Client: The target is Elastase-1: MAESRIVNEPRSKNPLVKAIRELLEHRALWLYLLTDEAAKAGADPAAFAPAAVKRCGLFQGAELVAKGGGTNSLKSLKKGLFGKPAQMVFEMDVKDVQDDRFELEFHYCPLVKAWQKQGCTDEEISNLCDWAMCGDRGIGEAYGCDLDLPKTIARGDDVCHLIYHR

The starting antibody Fv, each chain numbered sequentially, is: VH: QVQLKQSGPGLVAPSQSLSITCTVSGFSSNSFGASWVRQPPGKGLEWLGVIYTGGDTDYNSALKSRLTISKDNSKSQVFLKMNSLQSEDTARYYCASFSSLRPVMQYWGQGTSVTVSA VL: DVLMTQSPLSLPVSLGDQASISCRSSQSLETEYGHYYLEWYLQKPGQSPKLLIYKLSELYSGVPNRFSGSGSGTDFTLKISRVEAEDLGVYYCFQKTYTPHTFGGGTKLEIK

Predicted structure:
């Protein structure tokens, strides 16, 4: 019996949400294929992938801060990055939004879905998710915040549980 | 380059415990997993278990009650402990490591010869 | 547990011959999206095993392309297009679709 500990099925079938999910799947595919090809070439992806993805997050975060008027308020982060389209795509449940604390849950992850489609094992998916979350840590850093991830779908939890805080 | 060095426990009395340490170099300290495999003299390979990069484990079902696999990321070490050894546990014990993205047994230690004598 | 049965037990060849080694599983190794977590290892005398092929047909880094893996369902094959002296040893298939992970019994490739 082939068993995966990862449960990741979308509830929504909305065509526009599906289209956005496909773009995110394409991004996730690049992360996987580049790191896999680096491994084939004898490199250790863990030596560079977290740093590369975090740099991406720092660039995104700086742009979001600037577009929000230079504020480091996490209300501005929620407005700029976690609006209704993102909430529909990841099936988010926003728990708490303050200037210095922002807590939410994801019930679906299109990045994990892309890696499942590639035949990645549960372990590969867990590690790819850890690297991908370095982007969200970089975004948090641009706002002067840390990101806690007590639960992730990629580790077999029922949700991704994100807590930005300072 | 990735290298695995195993400790050499030698001779073990029946009913005693076996402990083997596998020291891994060449990976980043938090991005490796490891498997343990044994080979009785003149026989084939037998998978014992695995510890994943995140620390979860899976074990050979026949040996599960006697096995513990653990690791210390800060020292880049993986540990095998097996209790209640019997003569049929005489074998060469291998550790094999893998990167987080390539979870296959790509790097192997030299093996540790373990003899259980009555 | 998934039983992995290899045949033949011993395969005598001449250098330059093609060789085929069979591995059969007691149940299908196909995952939800049609992938297989099947691997092949070579153990030369006095050495640790070496990975040759993973995910059914992917050659590991540095493995010559005279090696190929194939199969589906419960039936899997390792082929060597032209056997060289360095290819001699015992070949093991290994499945990771199910826990516990299991090796086949081995096939010895040796000179006639």
């Amino acid at each position: 019996m082939a068993e995966s500990r990862i449960v990741n099925e979308p509830r929504s079938k909305n065509p526009l949400v599906k289209a956005i999910r496909e773009l995110l799947e394409h991004r996730a595919l690049w992360l996987y294929l580049l790191t896999d090809e680096a491994a084939k070439a004898g490199a250790d992806p863990a030596a560079f992938a977290p740093a590369a993805v975090k740099r991406c997050g720092l660039f995104q975060g700086a742009e979001l801060v600037a577009k929000g008027g230079g504020t480091n308020s996490l209300k501005s982060l929620k407005k700029g990055l976690f609006g209704k389209p993102a909430q529909m795509v990841f099936e988010m449940d926003v728990k708490d939004v303050q200037d210095d604390r922002f807590e939410l849950e994801f019930h679906y992850c299109p990045l994990v879905k892309a890696w499942q489609k590639q035949g990645c094992t549960d372990e590969e998916i867990s590690n790819l998710c850890d690297w991908a979350m370095c982007g969200d840590r970089g975004i948090g850093e641009a706002y002067g915040c840390d990101l806690d991830l007590p639960k992730t779908i990629a580790r077999g939890d029922d949700v991704c549980h994100l807590i930005y805080h300072r | 380059q990735v290298q695995l060095k195993q400790s050499g426990p030698g001779l073990v009395a029946p009913s005693q415990s076996l402990s083997i340490t596998c020291t891994v170099s060449g990976f980043s300290s938090n991005s490796f997993g490891a498997s343990w495999v044994r080979q009785p003299p003149g026989k084939g390979l037998e998978w014992l278990g695995v510890i994943y990069t995140g620390g979860d484990t899976d074990y050979n079902s026949a040996l599960k009650s006697r096995l513990t696999i653990s690791k210390d990321n800060s020292k880049s070490q993986v540990f095998l402990k097996m209790n209640s050894l019997q003569s049929e546990d005489t074998a060469r014990y291998y550790c094999a490591s893998f990167s987080s993205l390539r979870p296959v047994m790509q790097y192997w230690g030299q093996g540790t010869s373990v003899t259980v004598s009555a | 547990d998934v039983l992995m049965t290899q045949s033949p037990l011993s395969l005598p060849v001449s250098l330059g011959d093609q060789a085929s080694i069979s591995c059969r599983s007691s149940q299908s190794l196909e995952t939800e999206y049609g992938h297989y977590y099947l691997e092949w290892y070579l153990q030369k005398p006095g050495q640790s095993p070496k990975l040759l092929i993973y995910k059914l047909s992917e050659l590991y880094s540095g493995v010559p392309n005279r090696f190929s893996g194939s199969g589906s369902g419960t039936d899997f094959t390792l082929k060597i297009s032209r056997v060289e002296a360095e290819d001699l040893g015992v070949y093991y298939c290994f499945q990771k679709t199910y826990t516990p992970h299991t090796f086949g019994g081995g096939t010895k490739l040796e000179i006639k």

Consultant: Every structure here, and every gain, loss or tie, is a computational estimate rather than a measurement.

Client: What does heavy Arg102Glu, in CDR-H3, do to the strength of the complex?

Consultant: It greatly weakens it, by prediction. Arg102 forms a salt bridge with the target's Asp36, hydrogen-bonds to its backbone and lies against Ala39 and Lys40. Glutamate would put a negative charge beside Asp36, a plausible cause, but the variant yields no reliable structure to inspect. Arginine stays.

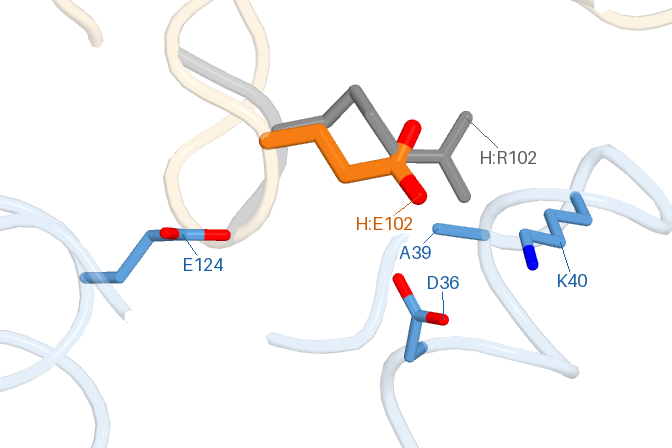
Heavy Arg102Glu near Asp36, Ala39 and Lys40, with the old side chain gray, the new one orange and target residues blue. Dashes in these pictures mark polar contacts in a single prediction; the text counts only contacts that most of the models share.

Client: Would heavy Pro103Asp, next door, be a stronger or weaker candidate?

Consultant: Much stronger, the prediction suggests. Proline only rests against the target's Glu124. Aspartate hydrogen-bonds to Thr121, contacts Glu123 and Glu124, and bonds to Glu124 through its backbone, which now has the NH that proline lacks. These bonds apparently outweigh the nearby negative charges. This becomes the best design so far.

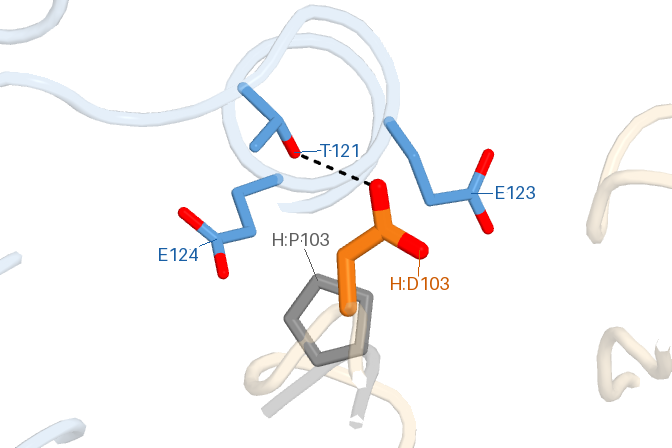
Heavy Pro103Asp with target Thr121, Glu123 and Glu124.

Client: Is binding worse after heavy Phe98Ile, also in CDR-H3?

Consultant: No, it is predicted to be about the same. The ring leans on the target's Glu123, while isoleucine hardly reaches it, so that contact seems to matter little. Phenylalanine stays.

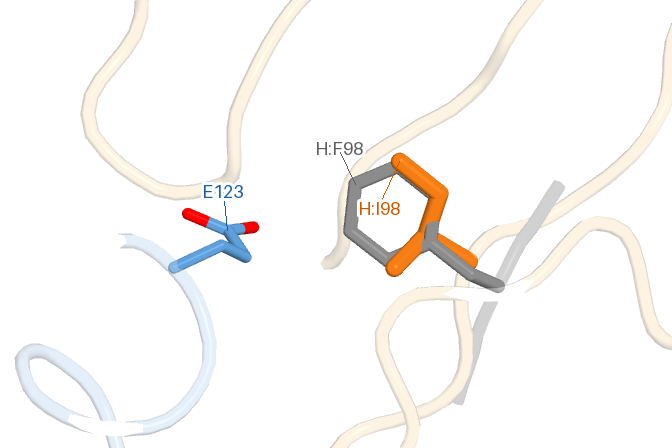
Heavy Phe98Ile with target Glu123.

Client: Briefly: heavy Ser28Gly, in CDR-H1, and binding?

Consultant: No predicted effect. Glycine keeps the backbone bond to the target's Asp44 but loses serine's side-chain bond and its contact with Ala47. Heavy Ser29 picks up bonds to Asp44, perhaps compensating. The mutation is not kept.

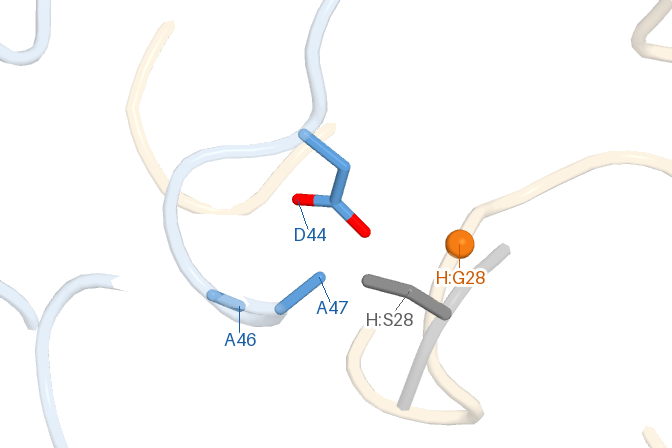
Heavy Ser28Gly with target Asp44, Ala46 and Ala47.

Client: Is light Thr97Ser, in CDR-L3, worth pursuing?

Consultant: Yes, it is predicted to bind better. Threonine only grazes Glu3 at the target's N-terminus. Serine sits against Ala2 and pairs backbone to backbone with Glu3, while light Glu30 pairs likewise with Ala2. Losing a methyl group may let this segment settle closer. The mutation is carried forward.

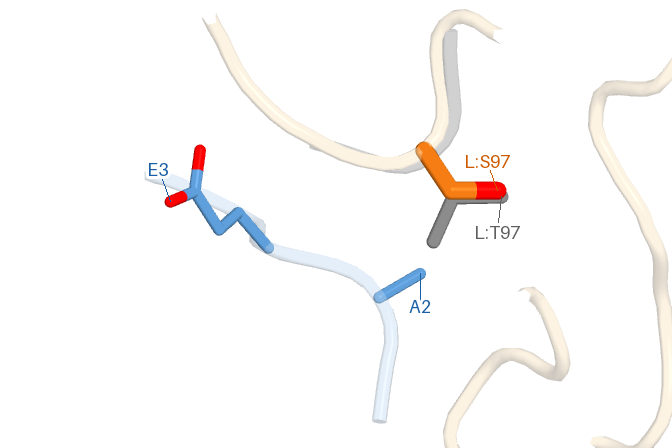
Light Thr97Ser with target Ala2 and Glu3.

Client: What does light His35Asp, in CDR-L1, do to the complex?

Consultant: It weakens it in the model. Histidine hydrogen-bonds to the backbone of the target's Lys117 and Gly119 and touches Gln118, where a helix ends. Aspartate only touches Gly119, probably because it is shorter and cannot donate to backbone carbonyls. Light Lys55 also loses its salt bridge to target Glu124. Histidine stays.

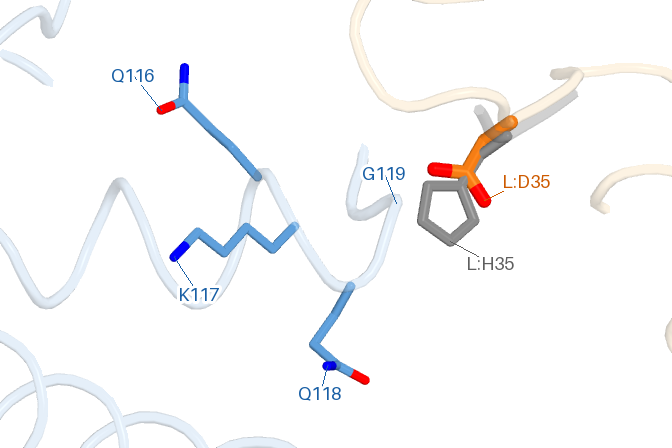
Light His35Asp with target Lys117, Gln118 and Gly119.

Client: Would heavy Ser100Pro, in CDR-H3, be stronger or weaker?

Consultant: Neither; the predictions are equivalent. Serine's hydrogen bond to the target's Asp44 goes, but proline keeps the backbone bond to Asn127 and lies against Asn127 and Trp131. The hydroxyl looks dispensable, though with no gain serine stays.

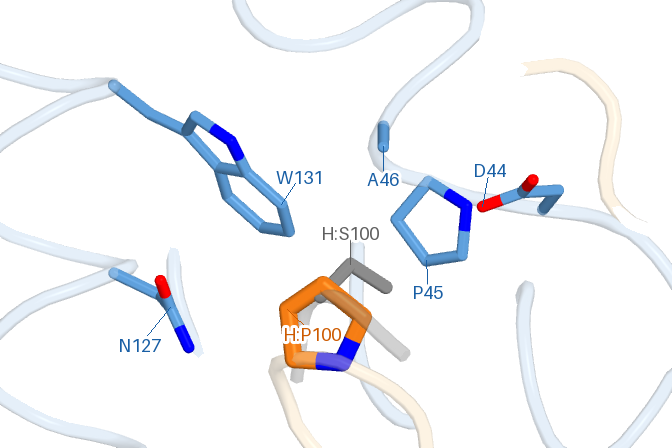
Heavy Ser100Pro with target Asp44, Asn127 and Trp131.

Client: Does heavy Ser100Pro together with light His35Tyr bind worse than the best design so far?

Consultant: No, predicted binding is about the same. Proline behaves as before. Tyrosine bonds to the backbone of the target's Lys117 and Gln118, rather than Lys117 and Gly119, and covers all three. Unlike aspartate, it offers a ring and a donor, which may explain its fit. Neither mutation is kept.

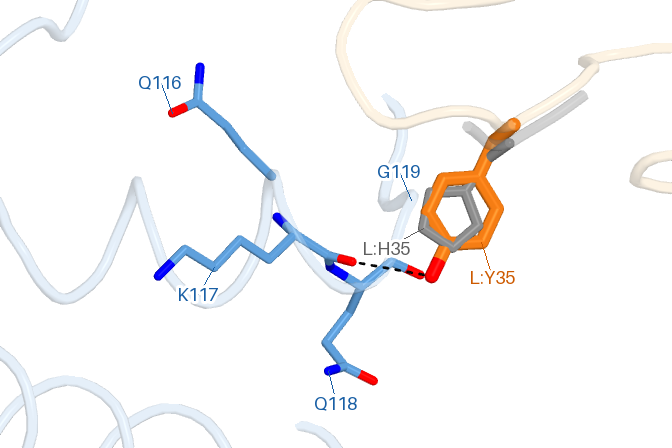
Light His35Tyr with target Lys117, Gln118 and Gly119.

Client: Briefly: heavy Asp58Tyr, in CDR-H2?

Consultant: No effect on computed binding. Aspartate's salt bridge to the target's Arg5 gives way to a glancing contact, so that charge pair seems to add little. The best design so far stands.

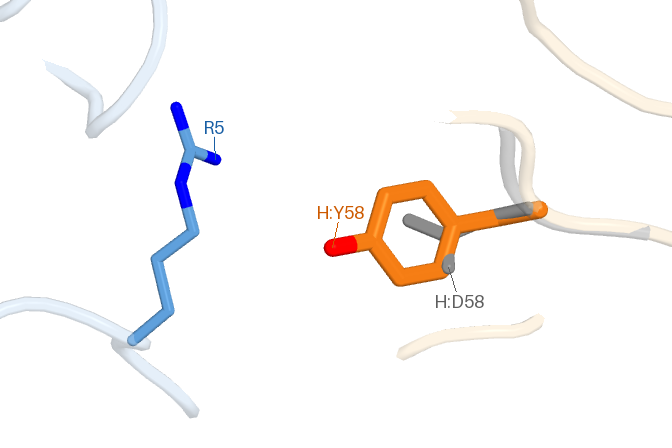
Heavy Asp58Tyr with target Arg5.

Client: Is heavy Asp58Tyr combined with light Ser61Asn, in CDR-L2, worth pursuing?

Consultant: Yes, predicted binding improves. Tyrosine again just brushes the target's Arg5. Serine bonds to the backbone of target Lys40; the longer asparagine bonds to the backbones of both Ala39 and Lys40 and rests on Lys40. Heavy Arg102 trades its Asp36 salt bridge for a bond to Ala39's backbone. Since Asp58Tyr alone is neutral, asparagine probably supplies the gain. Both are carried forward.

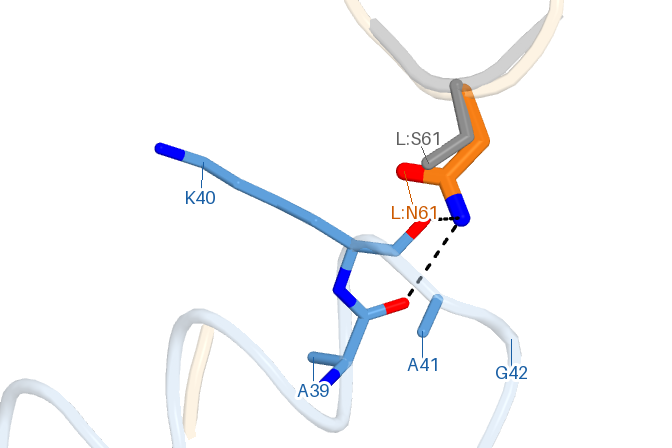
Light Ser61Asn with target Ala39 and Lys40.

Client: What do heavy Ser28Gly and light Leu29Phe, in CDR-L1, do to the complex?

Consultant: They sharply weaken the predicted binding. Glycine again keeps only its backbone bond to the target's Asp44, and phenylalanine, like leucine, scarcely meets Ala2. Elsewhere, heavy Arg102 and light Asn61 lose their bonds to target Ala39, and light Glu58 its salt bridge to Lys40. Ser28Gly is neutral in an earlier design, so the bulky ring may disturb its loop, but it is never tried alone and its contacts do not explain the drop. Both are discarded.

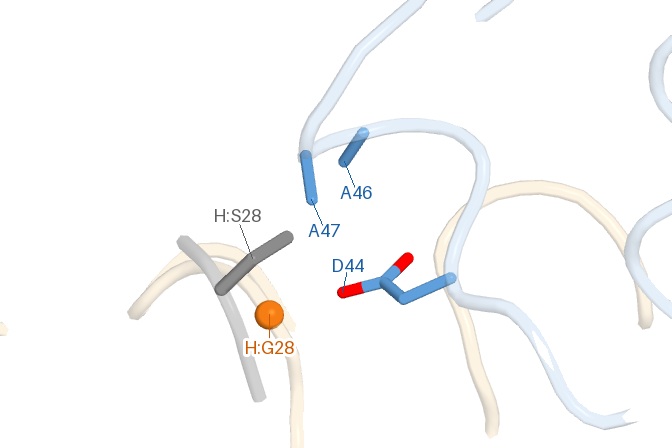
Heavy Ser28Gly with target Asp44, Ala46 and Ala47.

Client: Would heavy Tyr52Ile, in CDR-H2, be stronger or weaker?

Consultant: Neither, by prediction. Tyrosine presses on the target's Glu123, whereas isoleucine only skims Glu123 and Arg5. As with heavy Phe98, a ring against this glutamate seems optional. Tyrosine stays.

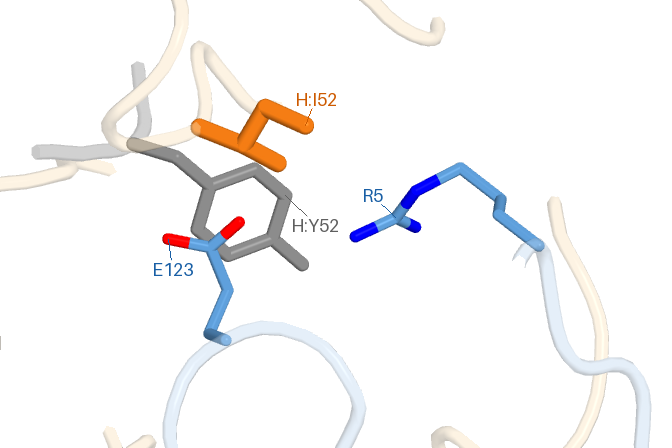
Heavy Tyr52Ile with target Arg5 and Glu123.

Client: Is binding worse after light Tyr37Gln, in CDR-L1?

Consultant: Yes, the model has it binding worse. Tyrosine bonds to the backbone of the target's Gly119 and Cys120 and lies on Gly119 and Thr121. Glutamine keeps the Gly119 bond and Thr121 contact but loses the rest, suggesting this loop suits the longer, rigid side chain. Tyrosine stays.

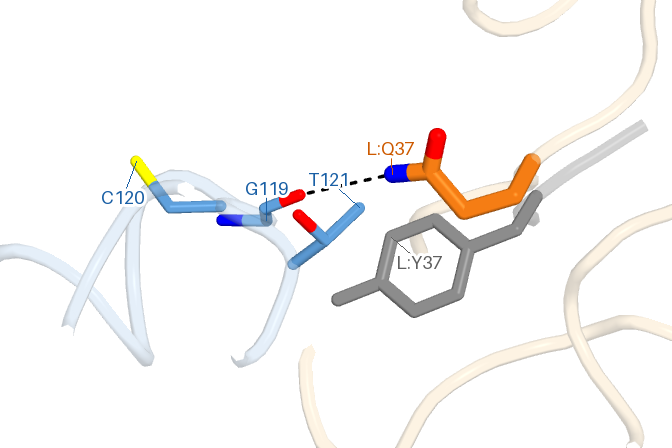
Light Tyr37Gln with target Gly119, Cys120 and Thr121.

Client: Briefly: heavy Leu101Val, in CDR-H3, with light Thr31Pro, in CDR-L1?

Consultant: They badly impair predicted binding. Leucine nestles among the target's helical residues Tyr32, Thr35, Asp36, Leu128 and Trp131; the shorter valine reaches only Thr35 and Trp131. Proline loosens threonine's contact with target Ala2, and light His35 loses its backbone bonds to the target. Either an underfilled pocket or a reshaped loop could be responsible, and this round cannot separate them. Neither is kept.

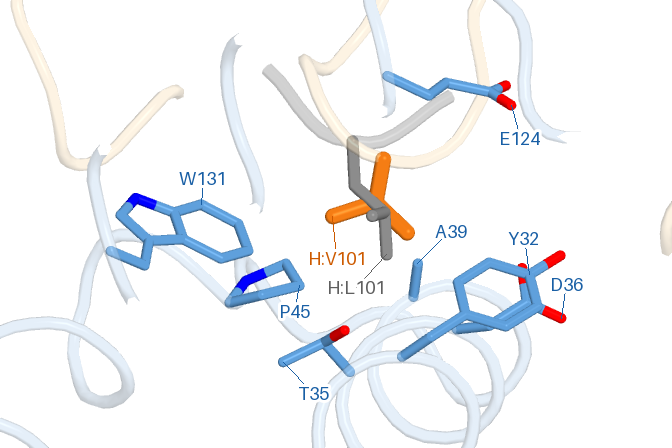
Heavy Leu101Val with target Tyr32, Thr35, Asp36 and Trp131.

Client: Is light Tyr33Leu, in CDR-L1, worth pursuing?

Consultant: No, it is expected to bind worse. Leucine still lies against the target's Gln116 and Lys117 but has no hydroxyl to bond with Lys113. That may be the cost, although heavy-chain contacts shift too. Tyrosine stays.

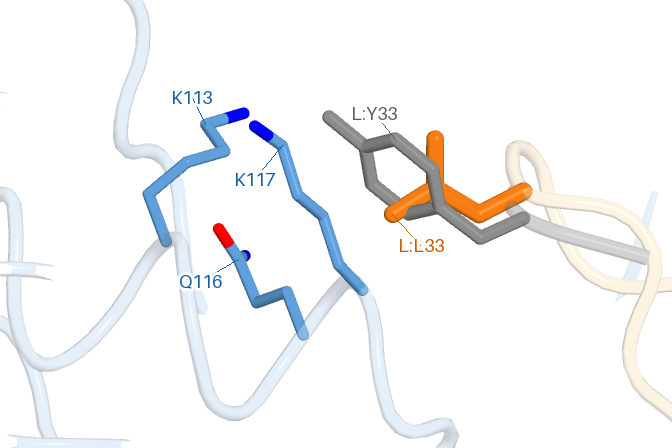
Light Tyr33Leu with target Lys113, Gln116 and Lys117.

Client: Which design is best overall?

Consultant: The one with heavy Asp58Tyr and Pro103Asp and light Ser61Asn and Thr97Ser. It has a confidently modelled interface and is predicted to bind far better than the start: VH: QVQLKQSGPGLVAPSQSLSITCTVSGFSSNSFGASWVRQPPGKGLEWLGVIYTGGDTYYNSALKSRLTISKDNSKSQVFLKMNSLQSEDTARYYCASFSSLRDVMQYWGQGTSVTVSA VL: DVLMTQSPLSLPVSLGDQASISCRSSQSLETEYGHYYLEWYLQKPGQSPKLLIYKLSELYNGVPNRFSGSGSGTDFTLKISRVEAEDLGVYYCFQKSYTPHTFGGGTKLEIK

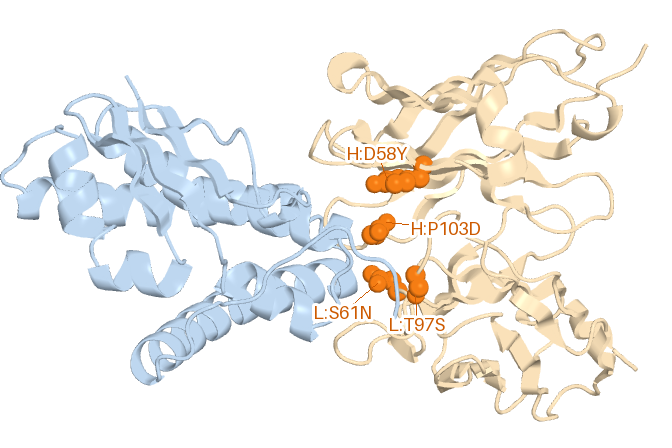
The final complex, with the target pale blue, the binder pale orange and the changed side chains as orange spheres.

Client: What does this target want from a binder?

Consultant: The predictions favor hydrogen bonds, often to its backbone. In the heavy chain, that means Asp103 beside target Thr121 and Glu124, and Arg102 near Asp36 and Ala39, with Leu101 filling the largely hydrophobic pocket by Trp131. In the light chain, they favor rings that can donate hydrogen bonds at 33, 35 and 37, along target Lys113 to Thr121, asparagine at 61 beside Ala39 and Lys40, and a small serine at 97 against the N-terminus.

Heavy 28, 52, 58, 98 and 100 tolerate the substitutions tried. The predictions argue against an acid at heavy 102 or light 35, and against replacing light Tyr33 with leucine or Tyr37 with glutamine. Heavy Leu101Val, light Leu29Phe and light Thr31Pro also warrant caution, though each is seen only in a pair.